# Shaping a nanobody interface against an endonuclease

The target is an endonuclease, an enzyme that cuts within nucleic acid strands, or possibly just one domain of it.

Target sequence: MPDFVLIKKDGSKMYLELKGRFTASDRVKMKRIKKCYPTLDIRMVFQMGTNRITKVSKTTYMQWCAKEGILAYDCKGKPAHIPTEWLEELR

Starting nanobody sequence: QLQLVESGGGLVQAGGSMRLSCAASGSSSGYWRGWHRQAPGKQRELVAAIYYGVTKYDDSVKGRFTISRDNTKNTVYLQMNSLKVEDTAVYYCARGLSGFGSYRYWGQGTQVTVSS

The two are predicted to dock like this:
Amino acid sequence: MPDFVLIKKDGSKMYLELKGRFTASDRVKMKRIKKCYPTLDIRMVFQMGTNRITKVSKTTYMQWCAKEGILAYDCKGKPAHIPTEWLEELR
Amino acid sequence: QLQLVESGGGLVQAGGSMRLSCAASGSSSGYWRGWHRQAPGKQRELVAAIYYGVTKYDDSVKGRFTISRDNTKNTVYLQMNSLKVEDTAVYYCARGLSGFGSYRYWGQGTQVTVSS
């Protein structure tokens, strides 16, 4: 279940997943969601999107999502929020 | 409201180079930015896309075209080198939810014509 379901101006839904940690289990889940529901508008919101997916990887949470075709936003340690351009899509 | 404005198109000889630009009227760093093209009698096709440093290219342009982005200017670029007559098309910039599709905002297009 996504953390938030928001209604866009056109009546369709935007799903948000908020994460402090983005684990291997989370990443498997997101790949499955995108495979099973390729048109679903699901976006990630990270507390620290520059965190690495593993200790030895150079891939950040943001980079991982980009490679997988998933929109994500990095709050950069600020209180959880979404960018203004996403807000403008909502009712 | 969001506007995407292409520039840089025109006529170029085969083997030549051209750089397209696409300025967005507002912040667009939170979305995929892409270039598509449509040749006469063909469907619009993805050429290149960029999001957060990740790039994607159609196989027909790999090694010849480079997409890049300047977020401080809300602008994406398409550097086109080693141009072929087959690259002749109207080029559109777009903003979307995924590098593969779901592009909802489009520019008006700029013609690129490659002469032999």
């Amino acid at each position: 279940m996504p953390d938030f379901v928001l209604i866009k101006k056109d009546g369709s839904k935007m799903y948000l997943e908020l994460k402090g940690r983005f684990t291997a289990s989370d990443r498997v889940k997101m790949k499955r969601i995108k495979k099973c529901y390729p048109t679903l508008d699901i976006r990630m919101v990270f507390q620290m999107g520059t965190n690495r997916i593993t200790k030895v990887s150079k891939t950040t949470y943001m980079q991982w999502c980009a490679k997988e075709g998933i929109l994500a936003y990095d709050c950069k340690g600020k209180p959880a929020h979404i960018p203004t351009e996403w807000l403008e899509e909502l009712r | 409201q969001l506007q995407l404005v292409e520039s840089g198109g025109g006529l170029v000889q085969a083997g030549g180079s051209m750089r397209l630009s696409c300025a967005a009227s507002g912040s667009s760093s939170g979305y995929w930015r892409g270039w598509h093209r449509q040749a006469p009698g063909k469907q619009r096709e993805l050429v290149a896309a960029i999001y957060y440093g990740v790039t994607k290219y159609d196989d027909s342009v790999k090694g010849r075209f480079t997409i890049s982005r300047d977020n401080t200017k809300n602008t994406v670029y398409l550097q086109m080198n080693s141009l072929k007559v087959e690259d002749t098309a109207v080029y559109y910039c777009a903003r979307g939810l995924s590098g593969f599709g779901s592009y909802r905002y489009w520019g008006q297009g700029t013609q690129v014509t490659v002469s032999s």

The site spans a target helix carrying Met62, Gln63, Ala66 and Lys67, the following loop and strand from Gly69 to Ala72, and a helical patch of Glu85, Trp86 and Glu89. The nanobody meets it with three binding loops, CDR1, CDR2 and CDR3.

All structures and binding effects described here come from computational prediction, and none has been measured. Every mutation is in the binder, and each design is built from and compared with the best design so far.

## The aromatic center and its neighbors

The first design combines S29R, Y51V and S98N. Binder Tyr51 rests against target Ala66 and Leu71 and hydrogen-bonds to the Ala72 backbone, while binder Ser29 and Ser98 only graze target Glu85 and Gly69, respectively. As long as these mutations are included, the binder is predicted to fall far short of the starting design. No reliable binding arrangement emerges. Valine has neither tyrosine's reach nor its hydroxyl, a plausible cause, though the other mutations may contribute.

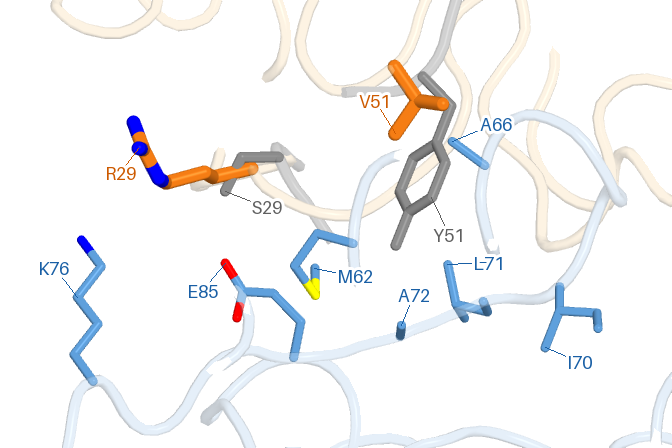
Y51V and S29R near target Ala66, Leu71, Ala72 and Glu85, with old side chains gray, new ones orange and target residues blue. Only one of the repeated predictions is pictured each time, with dashes for its possible hydrogen bonds; a bond that most other predictions lack is treated as absent in the text.

Next, G30Y is paired with Y51D. Binder Gly30 bonds through its backbone to target Glu85, and binder Tyr51 again starts against target Ala66, Leu71 and Ala72. In the presence of this pair, predicted binding appears greatly diminished, and the binder cannot be placed with confidence. Burying a charged aspartate against nonpolar side chains is probably costly, and the new tyrosine may crowd CDR1.

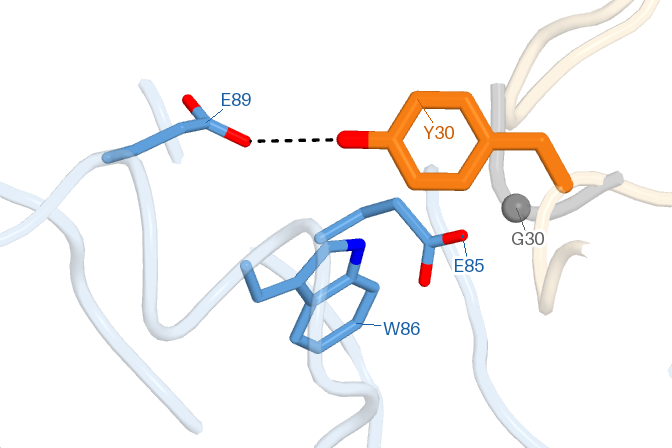
G30Y beside target Glu85, Trp86 and Glu89.

Another design carries W32F, Y51F and S98G. Binder Trp32 lies against target Gly69, which binder Ser98 brushes, and binder Tyr51 reaches the target's Ala72 backbone. The computed effect on binding is strongly negative, leaving no dependable model of the complex. Phenylalanine keeps the ring at position 51 but drops the hydroxyl, so the lost hydrogen bond is one suspect among the changes.

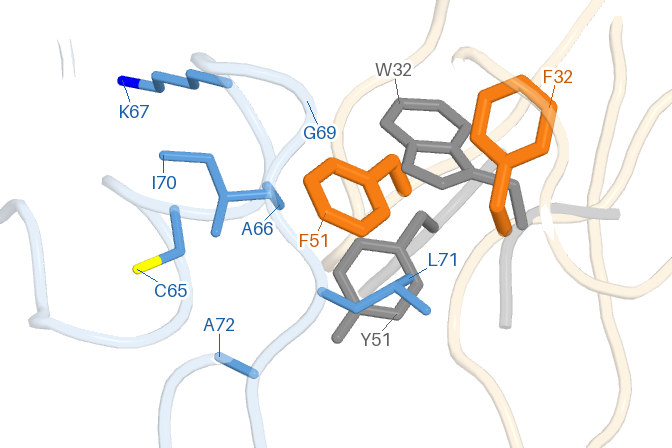
Y51F and W32F, overlaid on the earlier design's pose, near target Ala66, Gly69, Leu71 and Ala72.

W32Y and L97T change binder Trp32, on target Gly69, and binder Leu97, which leans from CDR3 on target Asp41 and Leu71. Provided both are present, the binder's hold is expected to tighten greatly, and both are carried forward. Binder Tyr32 sits against target Gly69 and Leu71 and hydrogen-bonds to the backbone of Ala66, Gly69 and Ile70. Binder Thr97 keeps the contact with target Leu71 but leaves Asp41. The tyrosine hydroxyl seems well suited to the exposed backbone where the target helix ends, although taking a greasy leucine away from an aspartate may also help.

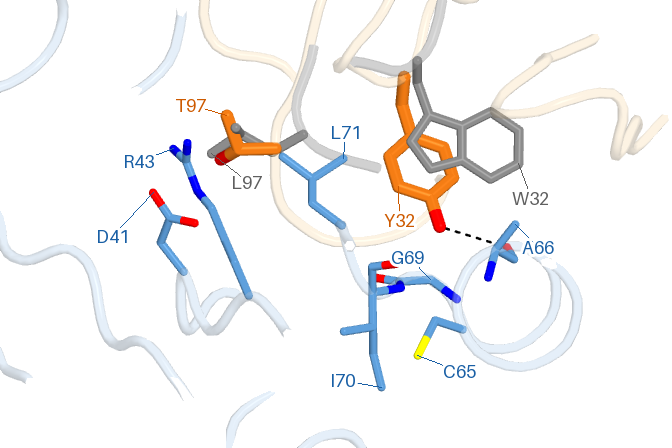
W32Y and L97T among target Asp41, Ala66, Gly69, Ile70 and Leu71.

## The glutamate patch and the helix face

The following design adds G30N in CDR1 and G101R in CDR3. Binder Gly30 offers target Glu85 only a backbone hydrogen bond, and binder Gly101 has no lasting contact. According to the prediction, the pair makes the binder better at holding the target, so both are kept. Binder Asn30 nestles against target Pro83, Glu85 and Trp86, bonding to Glu85 through its side chain and to Glu85 and Trp86 through its backbone. Binder Arg101 finds no steady partner, while binder Ser98 gains a bond to the target's Thr39 backbone. The asparagine is the more visible explanation, but an indirect contribution from the arginine remains possible.

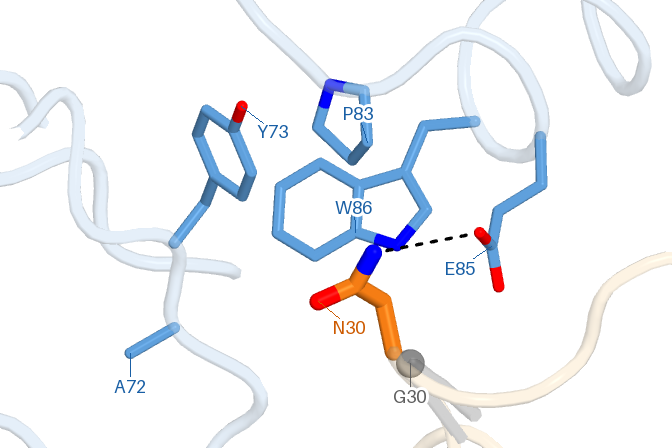
G30N beside target Pro83, Glu85 and Trp86.

S29D, N30P and Y52D come next. Binder Ser29 and Asn30 both hydrogen-bond to target Glu85, and binder Tyr52 in CDR2 covers target Met62 and Gln63. These mutations severely compromise predicted affinity. In the binder, Asp29 has no stable contact, Pro30 touches target Glu85 without bonding to it, and Asp52 hardly reaches the helix. Proline lacks a backbone NH to donate, and an aspartate near a glutamate invites repulsion, so several losses probably add up.

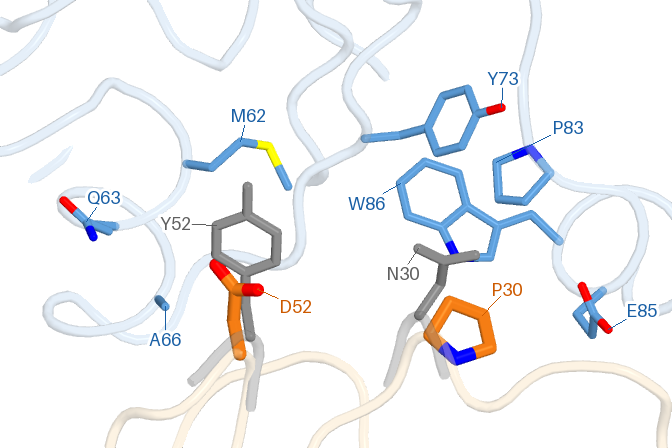
N30P and Y52D with target Met62, Gln63, Glu85 and Trp86.

K56N and G99S alter binder Lys56, a CDR2 residue without a steady contact, and binder Gly99, which bonds backbone to backbone with target Gly69. As long as both are included, the binder is expected to underperform the best design so far by a wide margin. Binder Asn56 stays unengaged, and Ser99 merely skims target Lys34 and Gly69. CDR3 also loses contacts with target Thr39 and Leu71, despite some gains in CDR1. Glycine may permit a loop shape that serine disfavors.

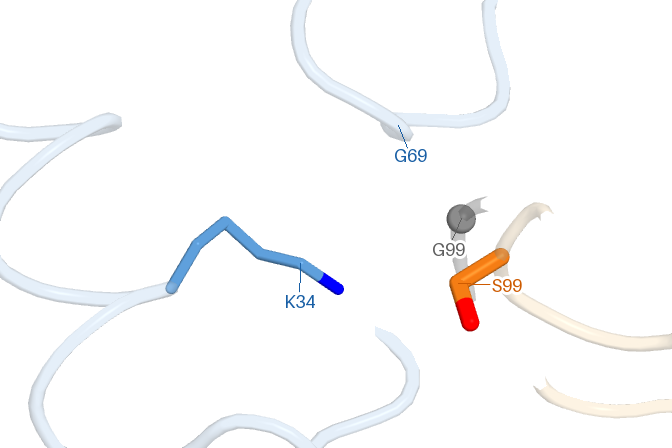
G99S near target Lys34 and Gly69.

S28K, V54W and R104Y touch all three loops. Binder Ser28 grazes target Glu85, binder Val54 fits against target Ala66 and Lys67, and binder Arg104 forms a salt bridge with target Asp10. With these mutations present, modelled binding appears sharply diminished, and the binder's position is uncertain. Tryptophan may be too bulky for the valine's place on the helix, though this design does not isolate it.

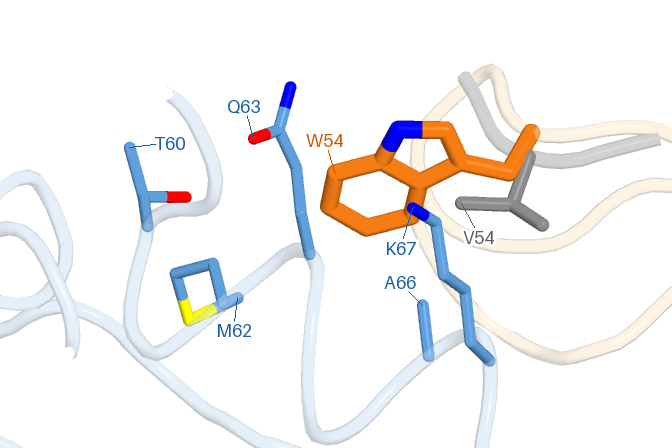
V54W, overlaid on the earlier design's pose, near target Gln63, Ala66 and Lys67.

## The CDR1 tyrosines

S29Y and Y32L replace binder Ser29, whose backbone bonds to target Glu85, and binder Tyr32, which bonds to the backbone at the end of the target helix. The predicted effect on binding is negative. Binder Leu32 retains only a contact with target Gly69. Binder Tyr29 settles against target Pro83, Glu85 and Trp86 and bonds to the Ala72 backbone, but binder Asn30 loses part of its own grip. The new CDR1 contacts apparently fail to repay the lost ones.

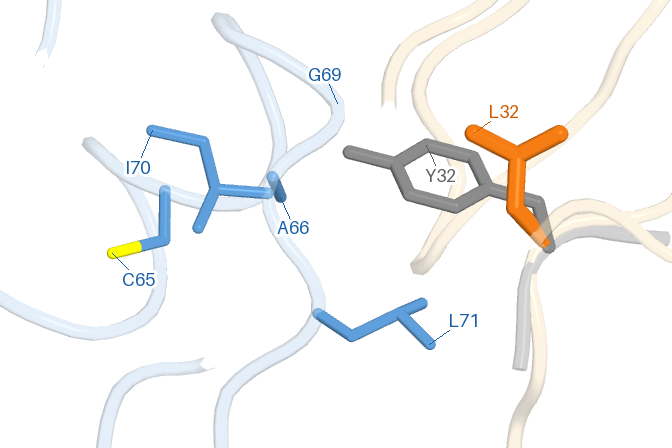
Y32L beside target Ala66, Gly69, Ile70 and Leu71.

The next design combines Y32G, Y52F and F100V. Besides binder Tyr32 at the helix end, it changes binder Tyr52, on target Met62 and Gln63, and binder Phe100, lightly touching target Ala66 and Lys67. Provided these mutations are present, the hold is predicted to loosen drastically. There is no trustworthy complex to inspect, but glycine removes both the ring and the hydroxyl at position 32, which seems the likeliest cause.

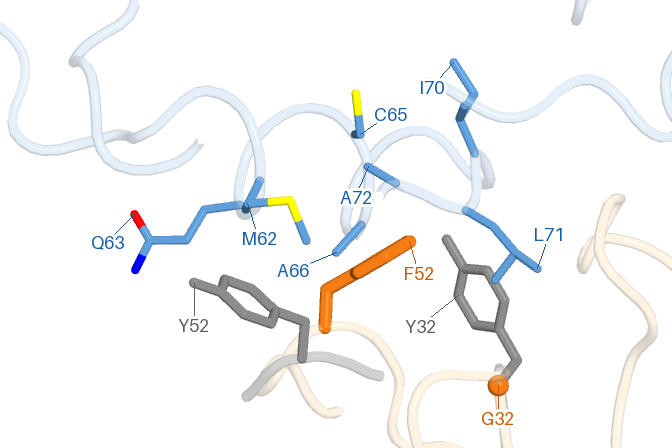
Y52F and Y32G, overlaid on the earlier design's pose, near target Met62, Gln63, Ala66 and Leu71.

S29R and Y31N both face target Glu85. Binder Ser29 bonds to it, while binder Tyr31 lies across target Leu71, Glu85, Trp86 and Glu89, hydrogen-bonding to Glu89 and the Glu85 backbone. According to the prediction, the pair makes the binder much worse at holding the target, with no well-defined placement. Asparagine is probably too small to span this patch. S29R also appears in the first design, however, and may carry its own cost.

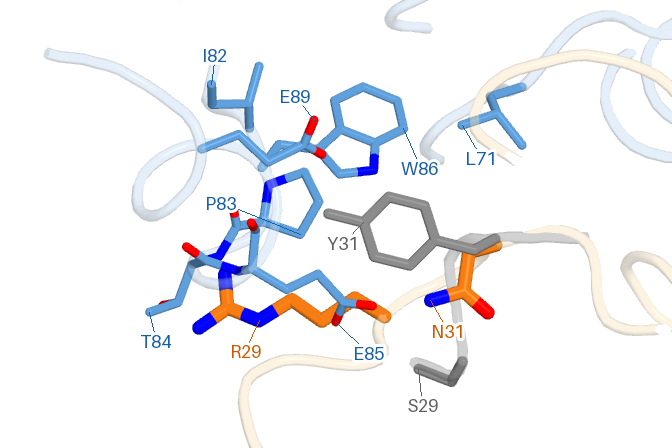
Y31N and S29R, overlaid on the earlier design's pose, near target Leu71, Glu85, Trp86 and Glu89.

## Around target Leu71

G96K, T97S and F100Y all lie in CDR3. Binder Gly96 grazes target Leu71, binder Thr97 rests on it, and binder Phe100 skims target Ala66 and Lys67. The mutations heavily compromise computed affinity, and no convincing complex forms. A long, charged lysine may not fit where glycine sits, and serine gives up threonine's methyl group.

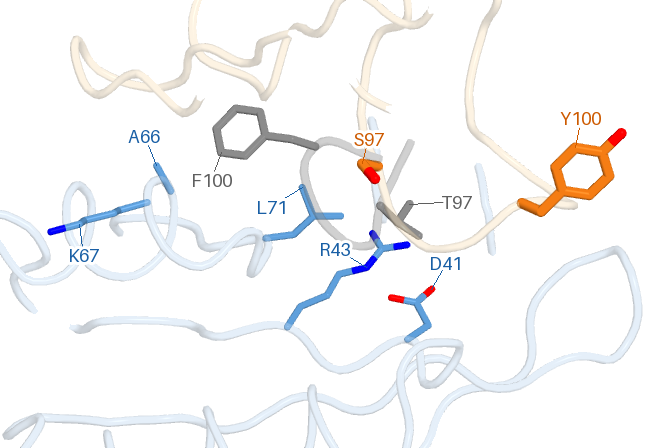
T97S and F100Y near target Arg43, Ala66, Lys67 and Leu71.

Y51R and G96N change two neighbors of target Leu71: binder Tyr51 presses against it, and binder Gly96 just reaches it. As long as these are included, the binder is predicted to trail far behind the best design so far. Its placement is unresolved. Arginine may suit this nonpolar surface poorly, and position 96 may have little room for a side chain.

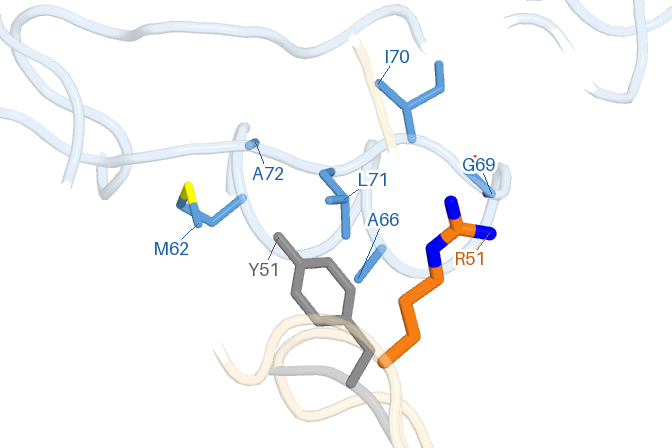
Y51R, overlaid on the earlier design's pose, near target Ala66, Leu71 and Ala72.

N30T, Y31R and S98L follow. Binder Asn30 and Tyr31 engage the patch around target Glu85 and Trp86, while binder Ser98 bonds to the backbone of target Thr39 and Leu40. In their presence, computed binding appears much weaker, with no credible arrangement of the partners. Although arginine complements the nearby glutamates in charge, it may not replace the tyrosine's fit, and a leucine side chain cannot hydrogen-bond.

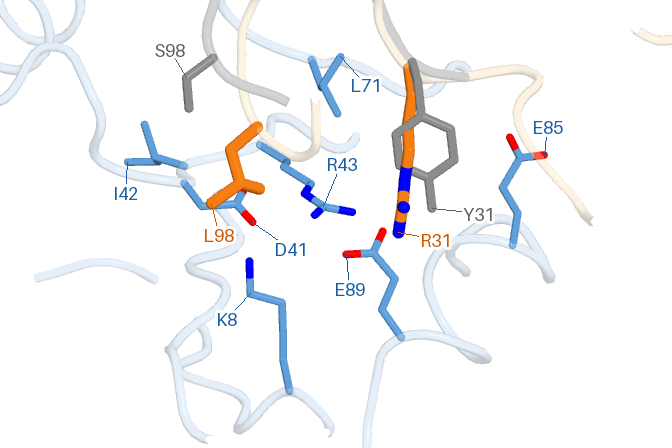
Y31R and S98L, overlaid on the earlier design's pose, near target Asp41, Leu71, Glu85 and Glu89.

N30P now comes with T97L, which restores the original leucine. Binder Asn30 bonds to target Glu85 and Trp86, and binder Thr97 contacts target Leu71. The modelled effect on binding is strongly negative. Both new residues keep their packing partners, but binder Pro30 makes none of the asparagine's hydrogen bonds, and binder Ser98 lets go of target Thr39 and Leu40. This suggests that packing alone is not enough, though either mutation could be responsible.

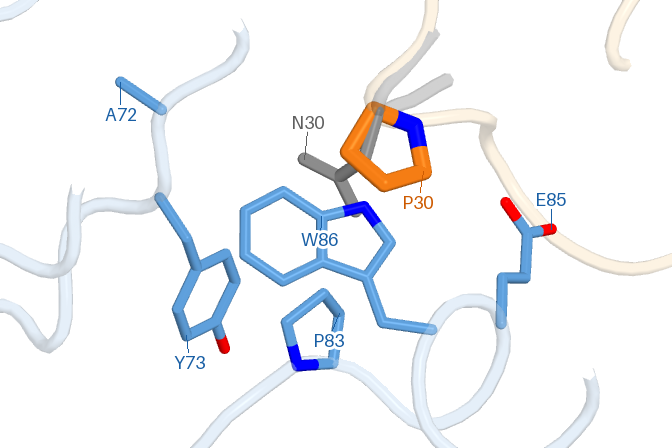
N30P beside target Pro83, Glu85 and Trp86.

## The rim and the adjoining loops

T55P, K56N and R104D sit at the edge of the interface. Binder Thr55 and Lys56 have no persistent contacts, and binder Arg104 pairs with target Asp10. Provided all three are present, the binder's hold is predicted to tighten, and this becomes the best design so far. Binder Pro55 brushes target Lys67, and binder Asn56 bonds to the target's Ala66 backbone. Binder Asp104 loses the salt bridge and lies near the like-charged target Glu89, which does not explain a gain.

Elsewhere, binder Tyr32 adds a bond to the target's Cys65 backbone and binder Asn30 reaches target Tyr73, while binder Ser98 leaves target Thr39. K56N makes no steady contact in its earlier pairing with G99S, so its value may depend on context, perhaps on proline shaping CDR2.

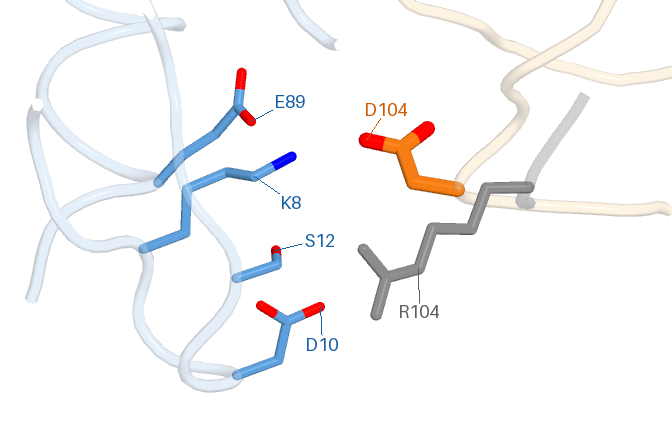
R104D with target Lys8, Asp10 and Glu89.

G96F and R101F put aromatic rings into CDR3, where binder Gly96 grazes target Leu71 and binder Arg101 now rests on target Pro38. According to the prediction, they make the binder far worse at holding the target, and no clear binding geometry survives. Every replacement of binder Gly96 accompanies a large loss, consistent with tight space, although none is tested alone.

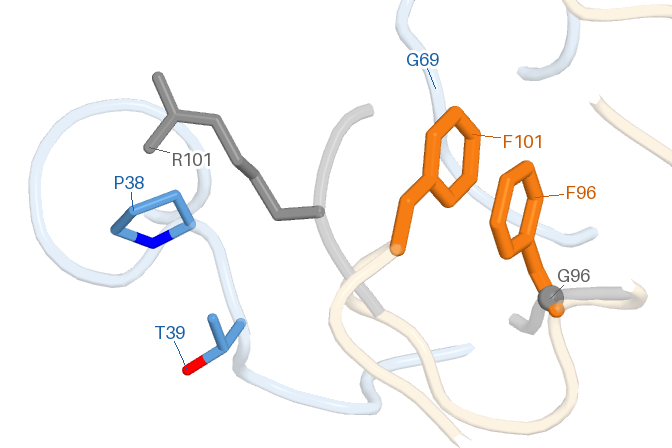
R101F and G96F, overlaid on the earlier design's pose, near target Pro38, Thr39 and Gly69.

S28I and P55A replace binder Ser28, whose backbone bonds to target Glu85, and binder Pro55, at the fringe of target Lys67. The mutations leave predicted affinity about the same and are not carried forward. Both contacts persist, and binder Asn56 gains a bond to target Lys67. A backbone bond can plausibly survive a side-chain swap, and any shaping of CDR2 apparently does not require proline specifically.

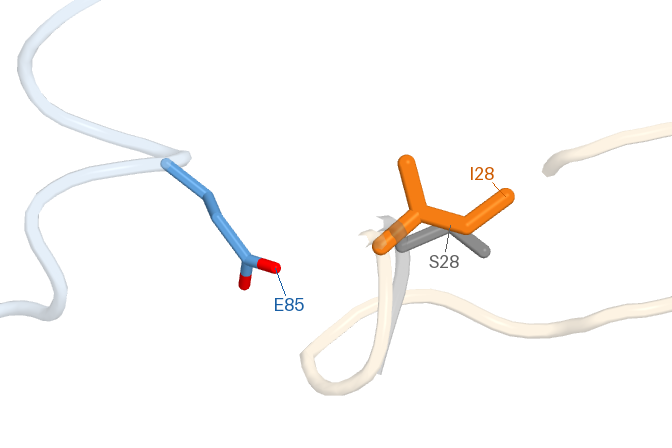
S28I beside target Glu85.

N30T and Y51S change binder Asn30, set against target Tyr73, Pro83 and Trp86, and binder Tyr51, on target Ala66 and Leu71. As long as this pair is included, the binder is expected to underperform the best design so far. Binder Thr30 still bonds to target Glu85 but loses the packing, and binder Ser51 scarcely reaches target Leu71. The nanobody shifts, bringing its Tyr52 onto target Leu71 and Tyr73 while its Ser27, Ser28 and Ser29 lose their bonds to target Glu85. The shift may partly fill the space that the ring at position 51 vacates, at CDR1's expense.

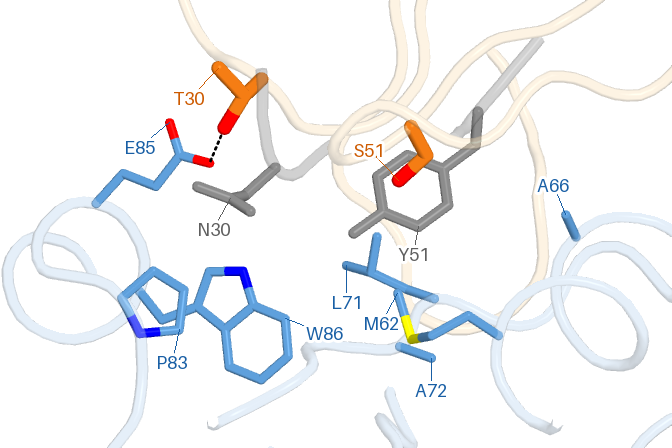
N30T and Y51S among target Ala66, Leu71, Pro83, Glu85 and Trp86.

## What this target wants from a binder

The best design overall carries G30N, W32Y, T55P, K56N, L97T, G101R and R104D. It is predicted to bind far better than the starting nanobody, with a confidently modelled interface.

Final sequence: QLQLVESGGGLVQAGGSMRLSCAASGSSSNYYRGWHRQAPGKQRELVAAIYYGVPNYDDSVKGRFTISRDNTKNTVYLQMNSLKVEDTAVYYCARGTSGFRSYDYWGQGTQVTVSS

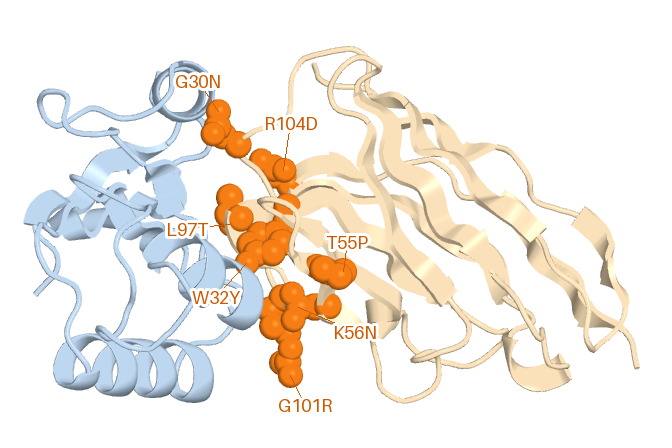
The whole final complex, with the target pale blue, the binder pale orange and side chains that differ from the start as orange spheres.

The predictions favor tyrosines at binder positions 31, 32 and 51, each combining ring packing with hydrogen bonding to the target backbone. They also favor a CDR1 that surrounds target Glu85 with hydrogen-bond donors, including an asparagine at position 30 that fits against target Tyr73, Pro83 and Trp86. Binder Tyr52 and Val54 cover the target helix, with binder Asn56 bonding to its backbone. In CDR3, the preferred residues near target Gly69 and Leu71 are small: binder Gly96, Thr97 and Gly99. Binder positions 28 and 55 appear to allow some variation, and the salt bridge from position 104 seems dispensable.

The predictions argue against replacing the central tyrosines, putting proline at position 30, or adding bulk at positions 54, 96 and 99. Because every design changes several residues together, these preferences are inferences. Taken together, they favor uncharged side chains that fit closely and can hydrogen-bond to the target's exposed backbone.